# Designing an antibody against a recombinase catalytic domain

A tryptophan in a loop, close to a glutamate and a second tryptophan, marks this site on a resolvase/invertase-type recombinase catalytic domain-containing protein from Oscillospiraceae. The binder is an antibody Fv. Every structure and outcome here comes from computation, and none has been checked in the laboratory.

Target sequence: MSATSLPRKRGERMAAPKRVWLYGRIDRGGTNQVLDCQMEYLRCWAKEQGWVIAGETREIRSGISPDRPGLRDVTQAAAEGWMDAVVIKSMTRLCRNYLDTYAYINRLQELGVSLVSIKDQAILTAFTICL

Starting antibody: VH: EVQLVQSGAEVKKPGASVKVSCKASGYTFTDYWMHWVRQAPGQGLEWIGGILPESGLTIYRRKFQGRVTMTADTSTSTVYMELSSLRSEDTAVYYCARSHRLELDYWGQGTLVTVSS VL: DVQVTQSPSSLSASVGDRVTITCRSSQSLLASRGRQLLSWYLHKPGKAPQLLIYEASNRASGVPDRFSGSGSGTDFTLTISSLQPEDFATYYCMQSFGTPWTFGQGTKVEIK

A model of the two together, with the target as the first chain:
């Protein structure tokens, strides 16, 4: 990841994340071997950035429902303060629905955690989404 | 008052497994991560890993991956650590410790595990 | 892996002395919201370790005022302003910035 979408800040600037939690998901019908490849991709990317991996969560599960064990685990780790950011391969790893995805990003920001989406080349922080 | 009470000392032969328990009281068991730390004779402290009791989510130090299993029983407020394929270098005092905001604020009394031929 | 190194490995001191122990990290331990993820523990033989200082500079509940922590980024210090008989022990720093969590090798404080 070489770019940031964050605006320049004044005073206490939001820094690039240093402690990261890796999250991987593939749809039902996938295999642990395919998920292993996704997780290894995330590990390699984090290492290239000089980021410290605090933990990992992985699941084989549909992205349709945002209420799933893997995301609950990530949220609980965020609440404990394990990470500065969650790292995913692409936005579809969170949810297939844009509204659910933005809602989850906002929830992470309430916990002081940003989202890094590698394929989207973005560091995302929460913002209020008016629907 | 937060208390962490561990099971008693164990003597094992190489190749065996050991399962150490840590019973928690005085707080909401499922709200806090539990960790295991060991100290071999003449050595410093070594973090083994941690578990979130509510979901069973675990994080293990790489050197123990494949040999360690941490579990939690929420009905008894007890965490377990099982270490398999024991070697003489696994001889140590094993501590459970609760974390809050990534600091180990309460510790069990320790469990001596001795691995000898 | 993030490593932390303590100095000195041991020291001899008398009751009333000011004692300073340092802990250096292989990389910055500064996390979001200004948190310095470095903690200090006291360990006496036959007893469980005890948390003394969290987030570099905050005393844990029940820890006497003579214990203080300072530092940021990679360099941290534990100070005992006036050593008491019960303070002879081994002290450890620990980083919880990244997994695996790692302890310093320890500093044994012995009576002179």
């Amino acid at each position: 990841m070489s770019a940031t979408s964050l605006p320049r800040k004044r005073g206490e600037r939001m820094a690039a994340p240093k402690r990261v939690w890796l999250y991987g998901r593939i749809d039902r019908g996938g295999t642990n071997q395919v998920l292993d490849c996704q997780m290894e991709y995330l590990r390699c990317w984090a290492k290239e950035q000089g980021w410290v991996i605090a933990g990992e969560t992985r699941e084989i599960r549909s992205g349709i429902s945002p209420d799933r064990p893997g995301l609950r685990d990530v949220t609980q780790a965020a609440a404990e303060g394990w990470m500065d950011a969650v790292v995913i391969k692409s936005m579809t790893r969170l949810c297939r629905n844009y509204l659910d995805t933005y809602a989850y990003i906002n929830r992470l920001q309430e916990l002081g955690v940003s989202l890094v989406s590698i394929k989207d080349q973005a560091i995302l922080t929460a913002f209020t989404i008016c629907l | 008052e937060v208390q962490l009470v561990q099971s008693g000392a164990e003597v094992k032969k190489p190749g065996a497994s050991v399962k150490v328990s840590c019973k928690a009281s005085g707080y909401t068991f499922t709200d806090y991560w539990m960790h295991w730390v060991r100290q071999a004779p003449g050595q410093g402290l070594e973090w083994i890993g941690g578990i979130l009791p509510e979901s069973g989510l675990t994080i293990y130090r790489r050197k123990f991956q494949g040999r360690v299993t941490m579990t939690a029983d929420t009905s008894t407020s007890t965490v377990y650590m099982e270490l398999s394929s024991l070697r003489s270098e696994d001889t140590a005092v094993y501590y459970c410790a609760r974390s809050h905001r990534l600091e180990l604020d309460y510790w069990g009394q320790g469990t001596l595990v001795t691995v000898s031929s | 892996d993030v490593q932390v190194t303590q100095s000195p490995s041991s020291l001899s001191a008398s009751v009333g002395d000011r004692v300073t122990i340092t802990c250096r990290s292989s990389q910055s331990l500064l996390a979001s919201r200004g948190r310095q993820l470095l903690s200090w523990y006291l360990h006496k033989p036959g007893k469980a370790p005890q948390l003394l200082i969290y987030e570099a500079s905050n005393r844990a509940s029940g820890v006497p005022d003579r214990f203080s922590g300072s530092g940021s980024g990679t360099d941290f210090t534990l100070t005992i302003s006036s050593l008491q008989p019960e303070d002879f022990a081994t002290y450890y720093c620990m980083q919880s910035f990244g997994t695996p969590w790692t302890f310093g090798q320890g500093t044994k404080v012995e009576i002179k």

Residues are numbered sequentially along each chain, not by an antibody scheme. Each design is made from and compared with the reference, the best design so far, which is initially the starting antibody.

## Design 1

Heavy-chain Leu52 rests against target Gln76, heavy-chain Ile59 against target Trp21 and Trp82, and heavy-chain Leu102 against target Gly81 and Trp82. Light-chain Trp101 also meets target Trp82. What follows from heavy-chain L52Y, I59W and L102W with light-chain W101F?

Prediction: A large loss, with no reliable placement of the antibody. Three bulkier side chains may overcrowd the interface, but no single substitution can be blamed.

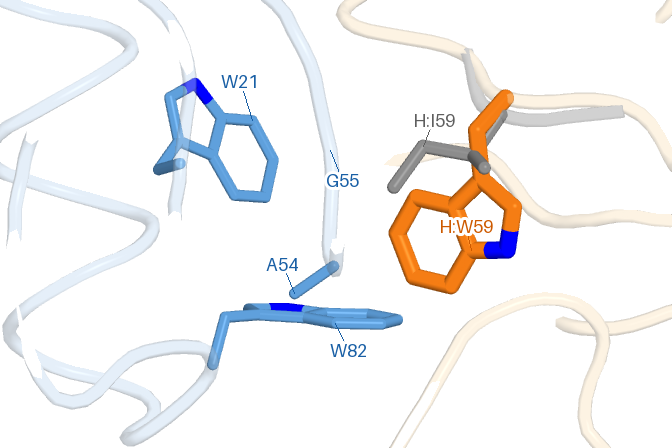
Heavy-chain I59W is laid onto the reference pose, with the old side chain gray, the new one orange, and target Trp21, Ala54, Gly55 and Trp82 blue. These views use one predicted model apiece and draw its polar contacts as dashes; a bond that most other predictions lack is treated as absent in the text.

## Design 2

Heavy-chain Trp33, in CDR-H1, touches target Trp21, Glu80 and Trp82, while light-chain Trp101, in CDR-L3, touches target Trp82. How do heavy-chain W33P and light-chain W101N fare?

Prediction: The modelled interaction gets much weaker, and the complex becomes uncertain. Removing two aromatic rings probably leaves target Trp82 poorly covered, and proline may also distort the backbone.

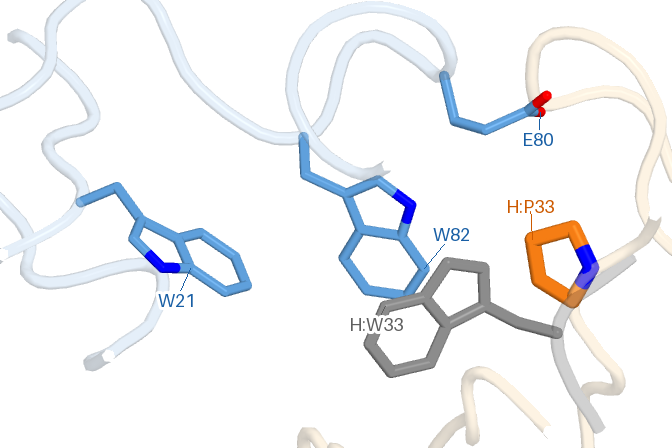
Heavy-chain W33P is shown beside target Trp21, Glu80 and Trp82.

## Design 3

What does heavy-chain W33F do alone, replacing that same tryptophan against target Trp21, Glu80 and Trp82?

Prediction: It is expected to boost binding, and this design becomes the reference. Phenylalanine keeps target Glu80 and Trp82 but gives up Trp21. Light-chain Thr99 gains packing against target Ala54, while heavy-chain Arg101 loses its backbone hydrogen bond to target Glu80. The smaller ring may fit more comfortably while remaining aromatic.

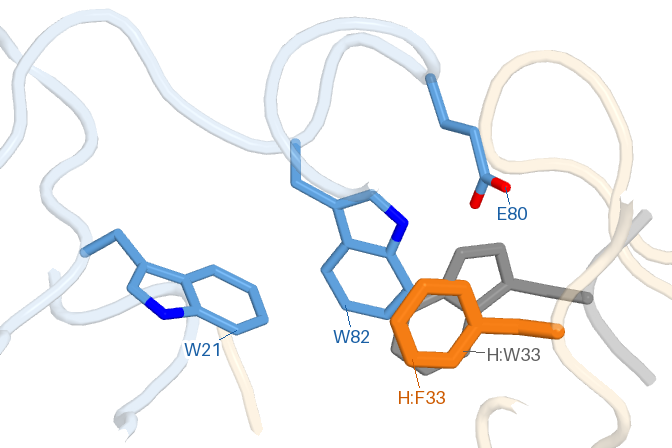
Heavy-chain W33F appears with target Trp21, Glu80 and Trp82.

## Design 4

The backbone of heavy-chain Thr30 hydrogen-bonds to target Gln76, and light-chain Ala31, in CDR-L1, lies against target Arg19. What happens with heavy-chain T30G and light-chain A31Y?

Prediction: This design comes out far behind, without a dependable model of its contacts. Glycine could loosen CDR-H1, or tyrosine could be too large for the space alanine occupies.

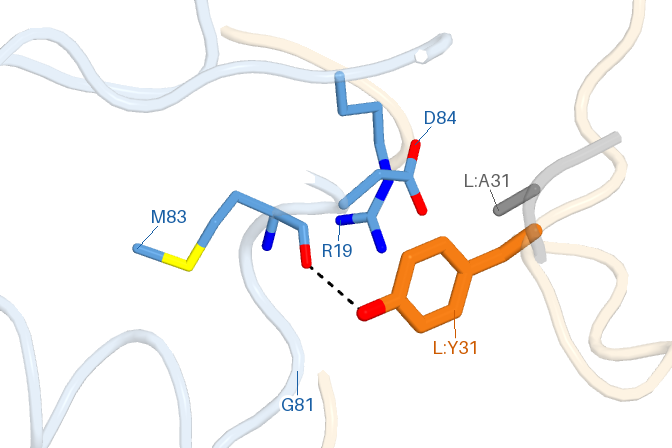
Light-chain A31Y is drawn among target Arg19, Gly81, Met83 and Asp84.

## Design 5

Heavy-chain Phe33 leans on target Glu80 and Trp82, whereas light-chain Leu30 has no consistent partner on the target. What is the effect of heavy-chain F33H with light-chain L30D?

Prediction: Computed binding is sharply reduced, and the antibody's position is unresolved. Histidine may be too polar to replace the phenyl ring, and aspartate may disturb CDR-L1.

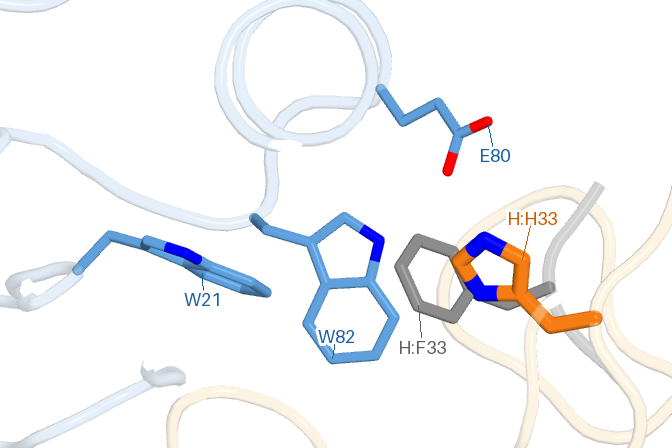
Heavy-chain F33H is shown near target Trp21, Glu80 and Trp82.

## Design 6

Heavy-chain Thr30 bonds through its backbone to target Gln76, and heavy-chain Leu102 covers target Gly81 and Trp82. Light-chain Phe97 touches target Arg19 and Val52, and light-chain Thr99 hydrogen-bonds to the target backbone at Ile53 and Ala54. What comes of heavy-chain T30Q and L102W with light-chain F97D and T99M?

Prediction: A large loss, and no trustworthy complex emerges. CDR-L3 surrenders both an aromatic ring and a hydroxyl, which plausibly contributes, although the heavy-chain substitutions could matter as much.

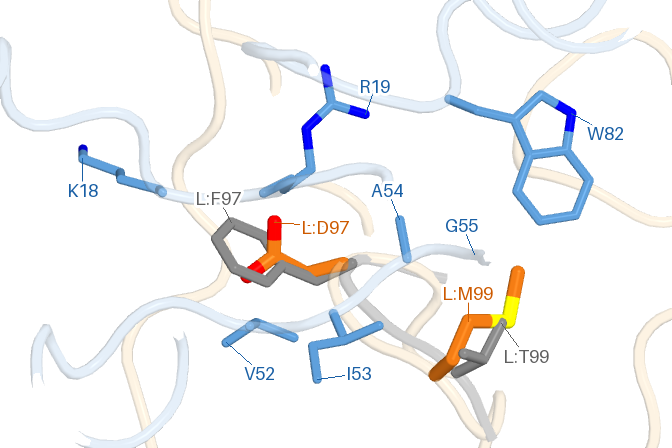
Light-chain T99M and F97D are overlaid on the reference pose near target Arg19, Val52, Ile53 and Ala54.

## Design 7

Heavy-chain His35 touches target Trp82, heavy-chain Glu54 grazes target Gln76, and heavy-chain Ser55 hydrogen-bonds to target Asp73. Light-chain Thr99 bonds to the backbone of target Ile53 and Ala54. How do heavy-chain H35F, E54L and S55R fare with light-chain T99A?

Prediction: The modelled interaction gets far weaker. Heavy-chain Phe35 still meets target Trp82, but heavy-chain Leu54 and light-chain Ala99 make no lasting contact. Heavy-chain Arg55 forms a salt bridge with target Asp73 and bonds to the backbone of target Pro69, yet sits near target Arg72. That repulsion and the lost hydrogen bonds may outweigh the new contacts.

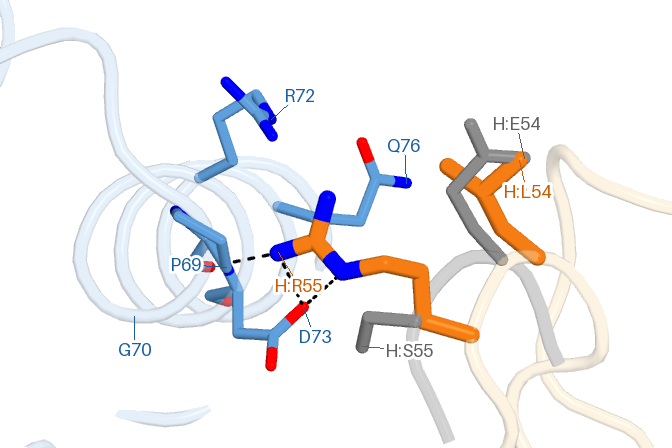
Heavy-chain S55R and E54L appear with target Pro69, Arg72, Asp73 and Gln76.

## Design 8

Heavy-chain Phe33 contacts target Glu80 and Trp82, and heavy-chain Leu102, in CDR-H3, contacts target Gly81 and Trp82. What do heavy-chain F33Y and L102E do together?

Prediction: They are predicted to diminish binding greatly, leaving no reliable pose to inspect. Glutamate would bring a negative charge into a nonpolar contact near target Glu80, and the tyrosine hydroxyl may lack room.

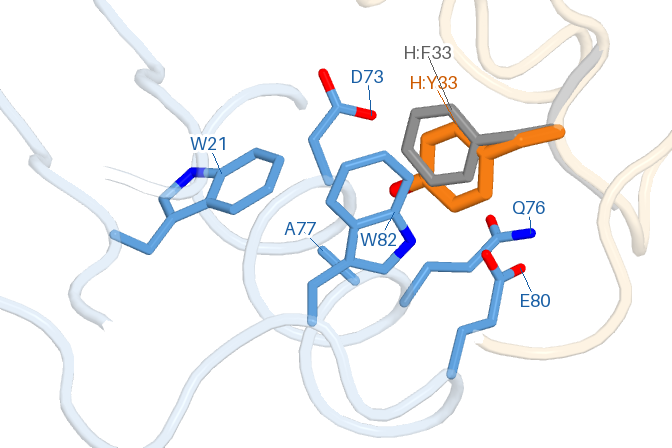
Heavy-chain F33Y is superimposed on the reference pose beside target Trp21, Ala77, Glu80 and Trp82.

## Design 9

Heavy-chain Asp31 only brushes target Gln76 and Glu80, and heavy-chain Arg101 only brushes that glutamate. What results from the charge-preserving heavy-chain substitutions D31E and R101K?

Prediction: This design comes out ahead and becomes the reference. Heavy-chain Glu31 remains marginal, while heavy-chain Lys101 hydrogen-bonds to the backbone of target Ala79. Lysine's reach may suit that carbonyl, although neither substitution is tested alone.

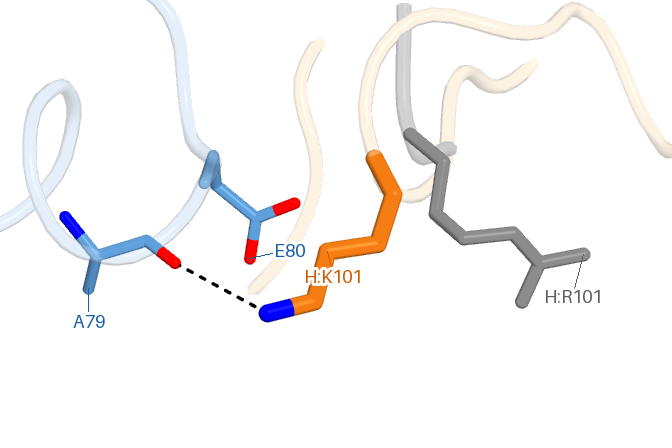
Heavy-chain R101K is shown with target Ala79 and Glu80.

## Design 10

In this reference, heavy-chain Thr30 makes a backbone hydrogen bond to target Gln76, and heavy-chain Phe33 rests on target Trp82. How does the heavy-chain pair T30Q and F33Y compare?

Prediction: It falls far behind, and its contacts cannot be assigned with confidence. A second loss involving this tyrosine suggests that the hydroxyl is unwelcome, but both designs carry another substitution.

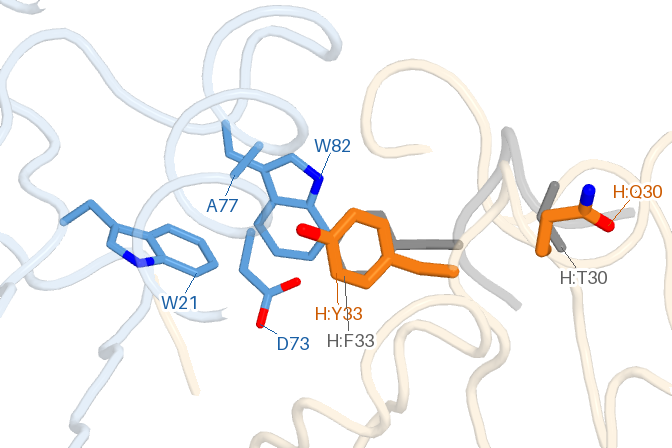
Heavy-chain F33Y and T30Q are drawn with target Trp21, Asp73, Ala77 and Trp82.

## Design 11

Heavy-chain His35 touches target Trp82, and heavy-chain Leu57, in CDR-H2, spans target Trp21 and Asp73. What follows from heavy-chain H35Y and L57V?

Prediction: Modelled binding is greatly reduced, with no settled arrangement of the complex. Tyrosine may crowd target Trp82, while valine may be too short to replace leucine's contacts.

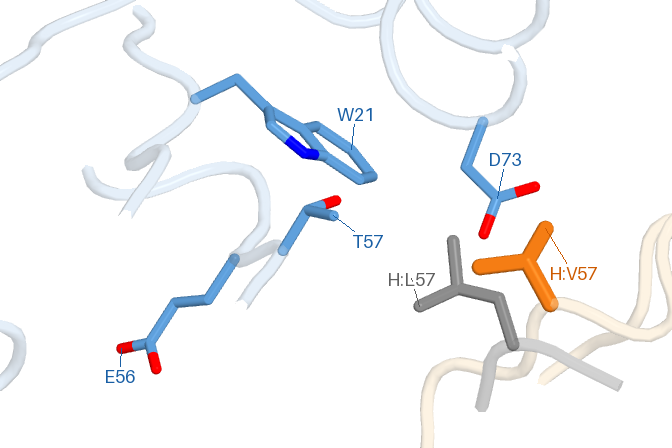
Heavy-chain L57V appears beside target Trp21, Glu56, Thr57 and Asp73.

## Design 12

Heavy-chain Thr28, in CDR-H1, makes no persistent contact with the target. What does heavy-chain T28N do?

Prediction: Computed binding is essentially unchanged, and the substitution is not kept. Asparagine likewise finds no partner. Heavy-chain Glu31 gains a backbone hydrogen bond to target Gln76 as heavy-chain Lys101 loses its bond to target Ala79, shifts that may cancel.

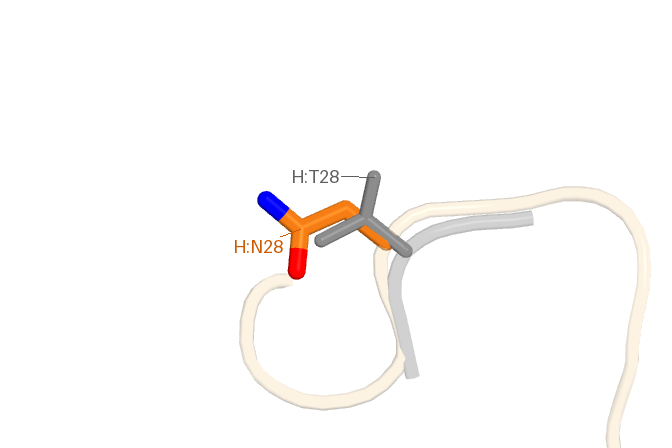
Heavy-chain T28N is shown with no target residue near enough to draw.

## Design 13

Heavy-chain Leu57 lies against target Trp21 and Asp73, and heavy-chain His100 skims target Glu80. Light-chain Thr99 bonds to the backbone of target Ile53 and Ala54, while light-chain Pro100 has no regular contact. What happens with heavy-chain L57M and H100N plus light-chain T99N and P100A?

Prediction: The modelled interaction gets stronger, and all four substitutions enter the reference. Heavy-chain Met57 keeps leucine's partners, and light-chain Asn99 bonds to the backbone of target Ile53 while resting against Ala54. Heavy-chain Asn100 and light-chain Ala100 add no contacts themselves.

Nearby, heavy-chain Ser99 and the backbone of heavy-chain Leu102 now hydrogen-bond to target Glu80, although heavy-chain Thr30 and light-chain Ala31 lose contacts. CDR-H3 may settle better around the glutamate, but the credit belongs to the combination.

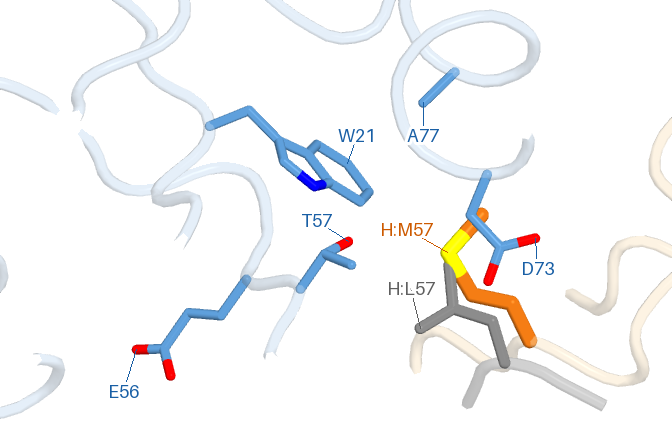
Heavy-chain L57M is drawn among target Trp21, Thr57, Asp73 and Ala77.

## Design 14

Heavy-chain Leu52 sits against target Gln76, and light-chain Leu37 against target Arg19. What is the effect of heavy-chain L52G and light-chain L37K?

Prediction: A large loss in modelled binding. Both replacements scarcely reach their partners, and CDR-L1 loses hydrogen bonds to the target backbone at Glu110 and Gly112. Glycine probably leaves a gap, and lysine may be repelled by the arginine.

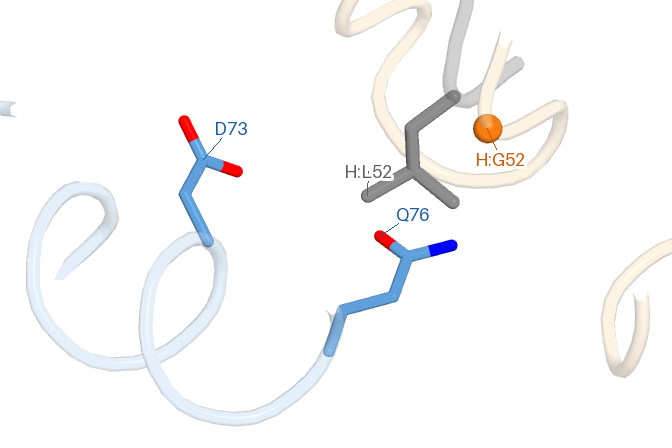
Heavy-chain L52G appears with target Asp73 and Gln76.

## Design 15

Heavy-chain Glu54 hydrogen-bonds to target Gln76, and light-chain Leu37 touches target Arg19. How do heavy-chain E54R and light-chain L37W fare?

Prediction: They come out far behind. Arginine preserves the bond to target Gln76, but tryptophan meets target Gly81 instead of Arg19, and heavy-chain Ser99 and Leu102 lose their hydrogen bonds to target Glu80. The bulky ring may displace CDR-H3, a cost that new CDR-H1 backbone bonds to target Gln76 apparently cannot repay.

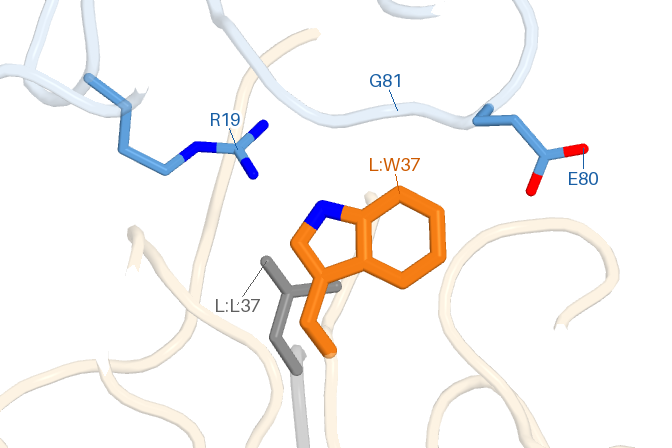
Light-chain L37W is shown near target Arg19, Glu80 and Gly81.

## Design 16

Neither heavy-chain Glu103, in CDR-H3, nor light-chain Ser28, in CDR-L1, consistently touches the target. What comes of heavy-chain E103R with light-chain S28W?

Prediction: Computed binding is improved, making this the reference. Light-chain Trp28 lies across target Ala15 and Ala16, and light-chain Phe97 also gains contact with the latter. The broad ring plausibly extends the interface over these small nonpolar residues. Heavy-chain Arg103 has no steady partner, though its reversed charge could help indirectly.

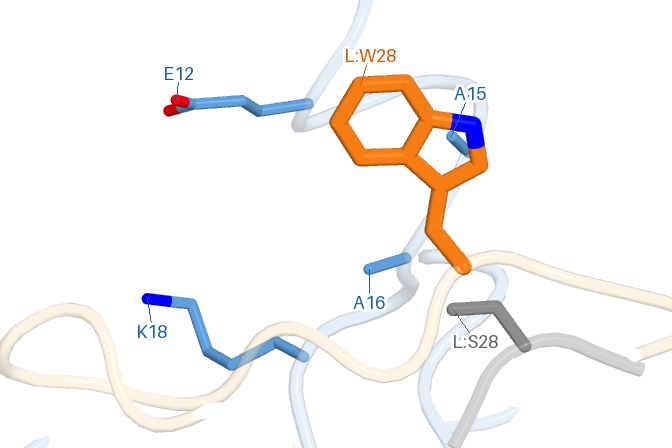
Light-chain S28W is drawn with target Glu12, Ala15, Ala16 and Lys18.

## Design 17

Heavy-chain Ser55 hydrogen-bonds to target Asp73, while light-chain Asn99 bonds to the backbone of target Ile53 and touches Ala54. What do heavy-chain S55T and light-chain N99I do?

Prediction: The modelled interaction gets much weaker. Threonine keeps the bond to target Asp73, whereas isoleucine touches target Ala54 but loses the backbone bond. Other light-chain contacts with target Ala16 and Arg19 also disappear, suggesting that asparagine helps position this chain, though the serine substitution may share responsibility.

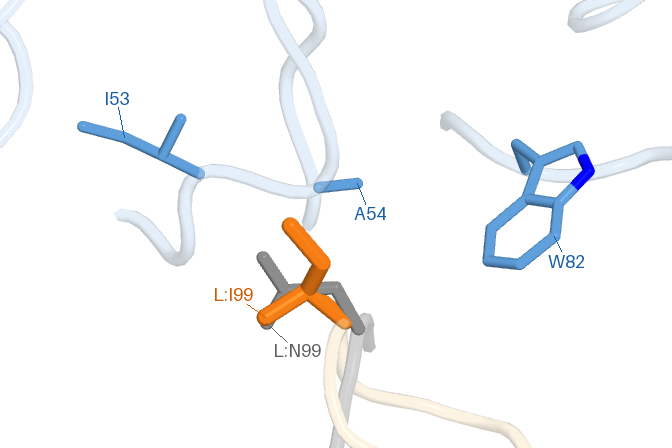
Light-chain N99I appears beside target Ile53, Ala54 and Trp82.

## What this target wants from a binder

Design 16 is best overall, with a confidently modelled interface and a large predicted gain over the start. It carries heavy-chain D31E, W33F, L57M, H100N, R101K and E103R, and light-chain S28W, T99N and P100A.

Final antibody: VH: EVQLVQSGAEVKKPGASVKVSCKASGYTFTEYFMHWVRQAPGQGLEWIGGILPESGMTIYRRKFQGRVTMTADTSTSTVYMELSSLRSEDTAVYYCARSNKLRLDYWGQGTLVTVSS VL: DVQVTQSPSSLSASVGDRVTITCRSSQWLLASRGRQLLSWYLHKPGKAPQLLIYEASNRASGVPDRFSGSGSGTDFTLTISSLQPEDFATYYCMQSFGNAWTFGQGTKVEIK

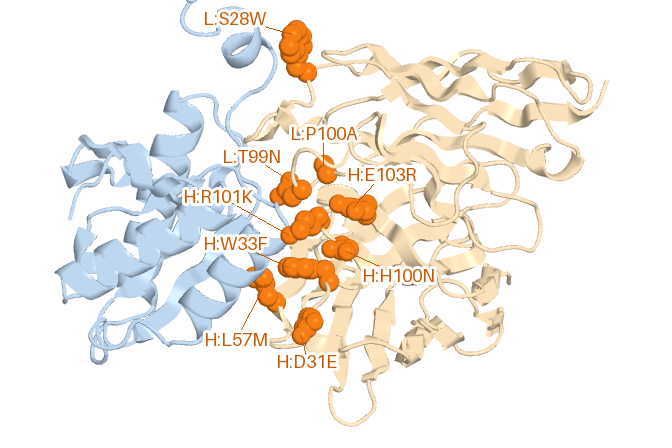
The final complex shows the target in pale blue and the antibody in pale orange, with side chains that differ from the start as orange spheres.

The predictions favor a largely aromatic and nonpolar enclosure for target Trp82, built from heavy-chain Phe33, His35, Ile59 and Leu102 and light-chain Trp101. Phenylalanine at heavy-chain position 33 is the only gain isolated by a single substitution. Medium-sized nonpolar side chains suit the flanks: heavy-chain Met57 on target Trp21, heavy-chain Leu52 on target Gln76, and light-chain Leu37 on target Arg19.

Around this core, they favor hydrogen bonds from CDR-H3 to target Ala79 and Glu80, heavy-chain Ser55 to target Asp73, and light-chain Ser32 to target Asp84. A small polar residue at light-chain position 99 suits the target backbone at Ile53, and aromatic rings at light-chain positions 28 and 97 cover the target between Ala15 and Arg19.

They disfavor crowding the enclosure or making it more polar, stripping away its rings, adding positive charge beside target Arg19 or Arg72, and making light-chain position 99 nonpolar. Each of these cautions is inferred from designs with several substitutions at once.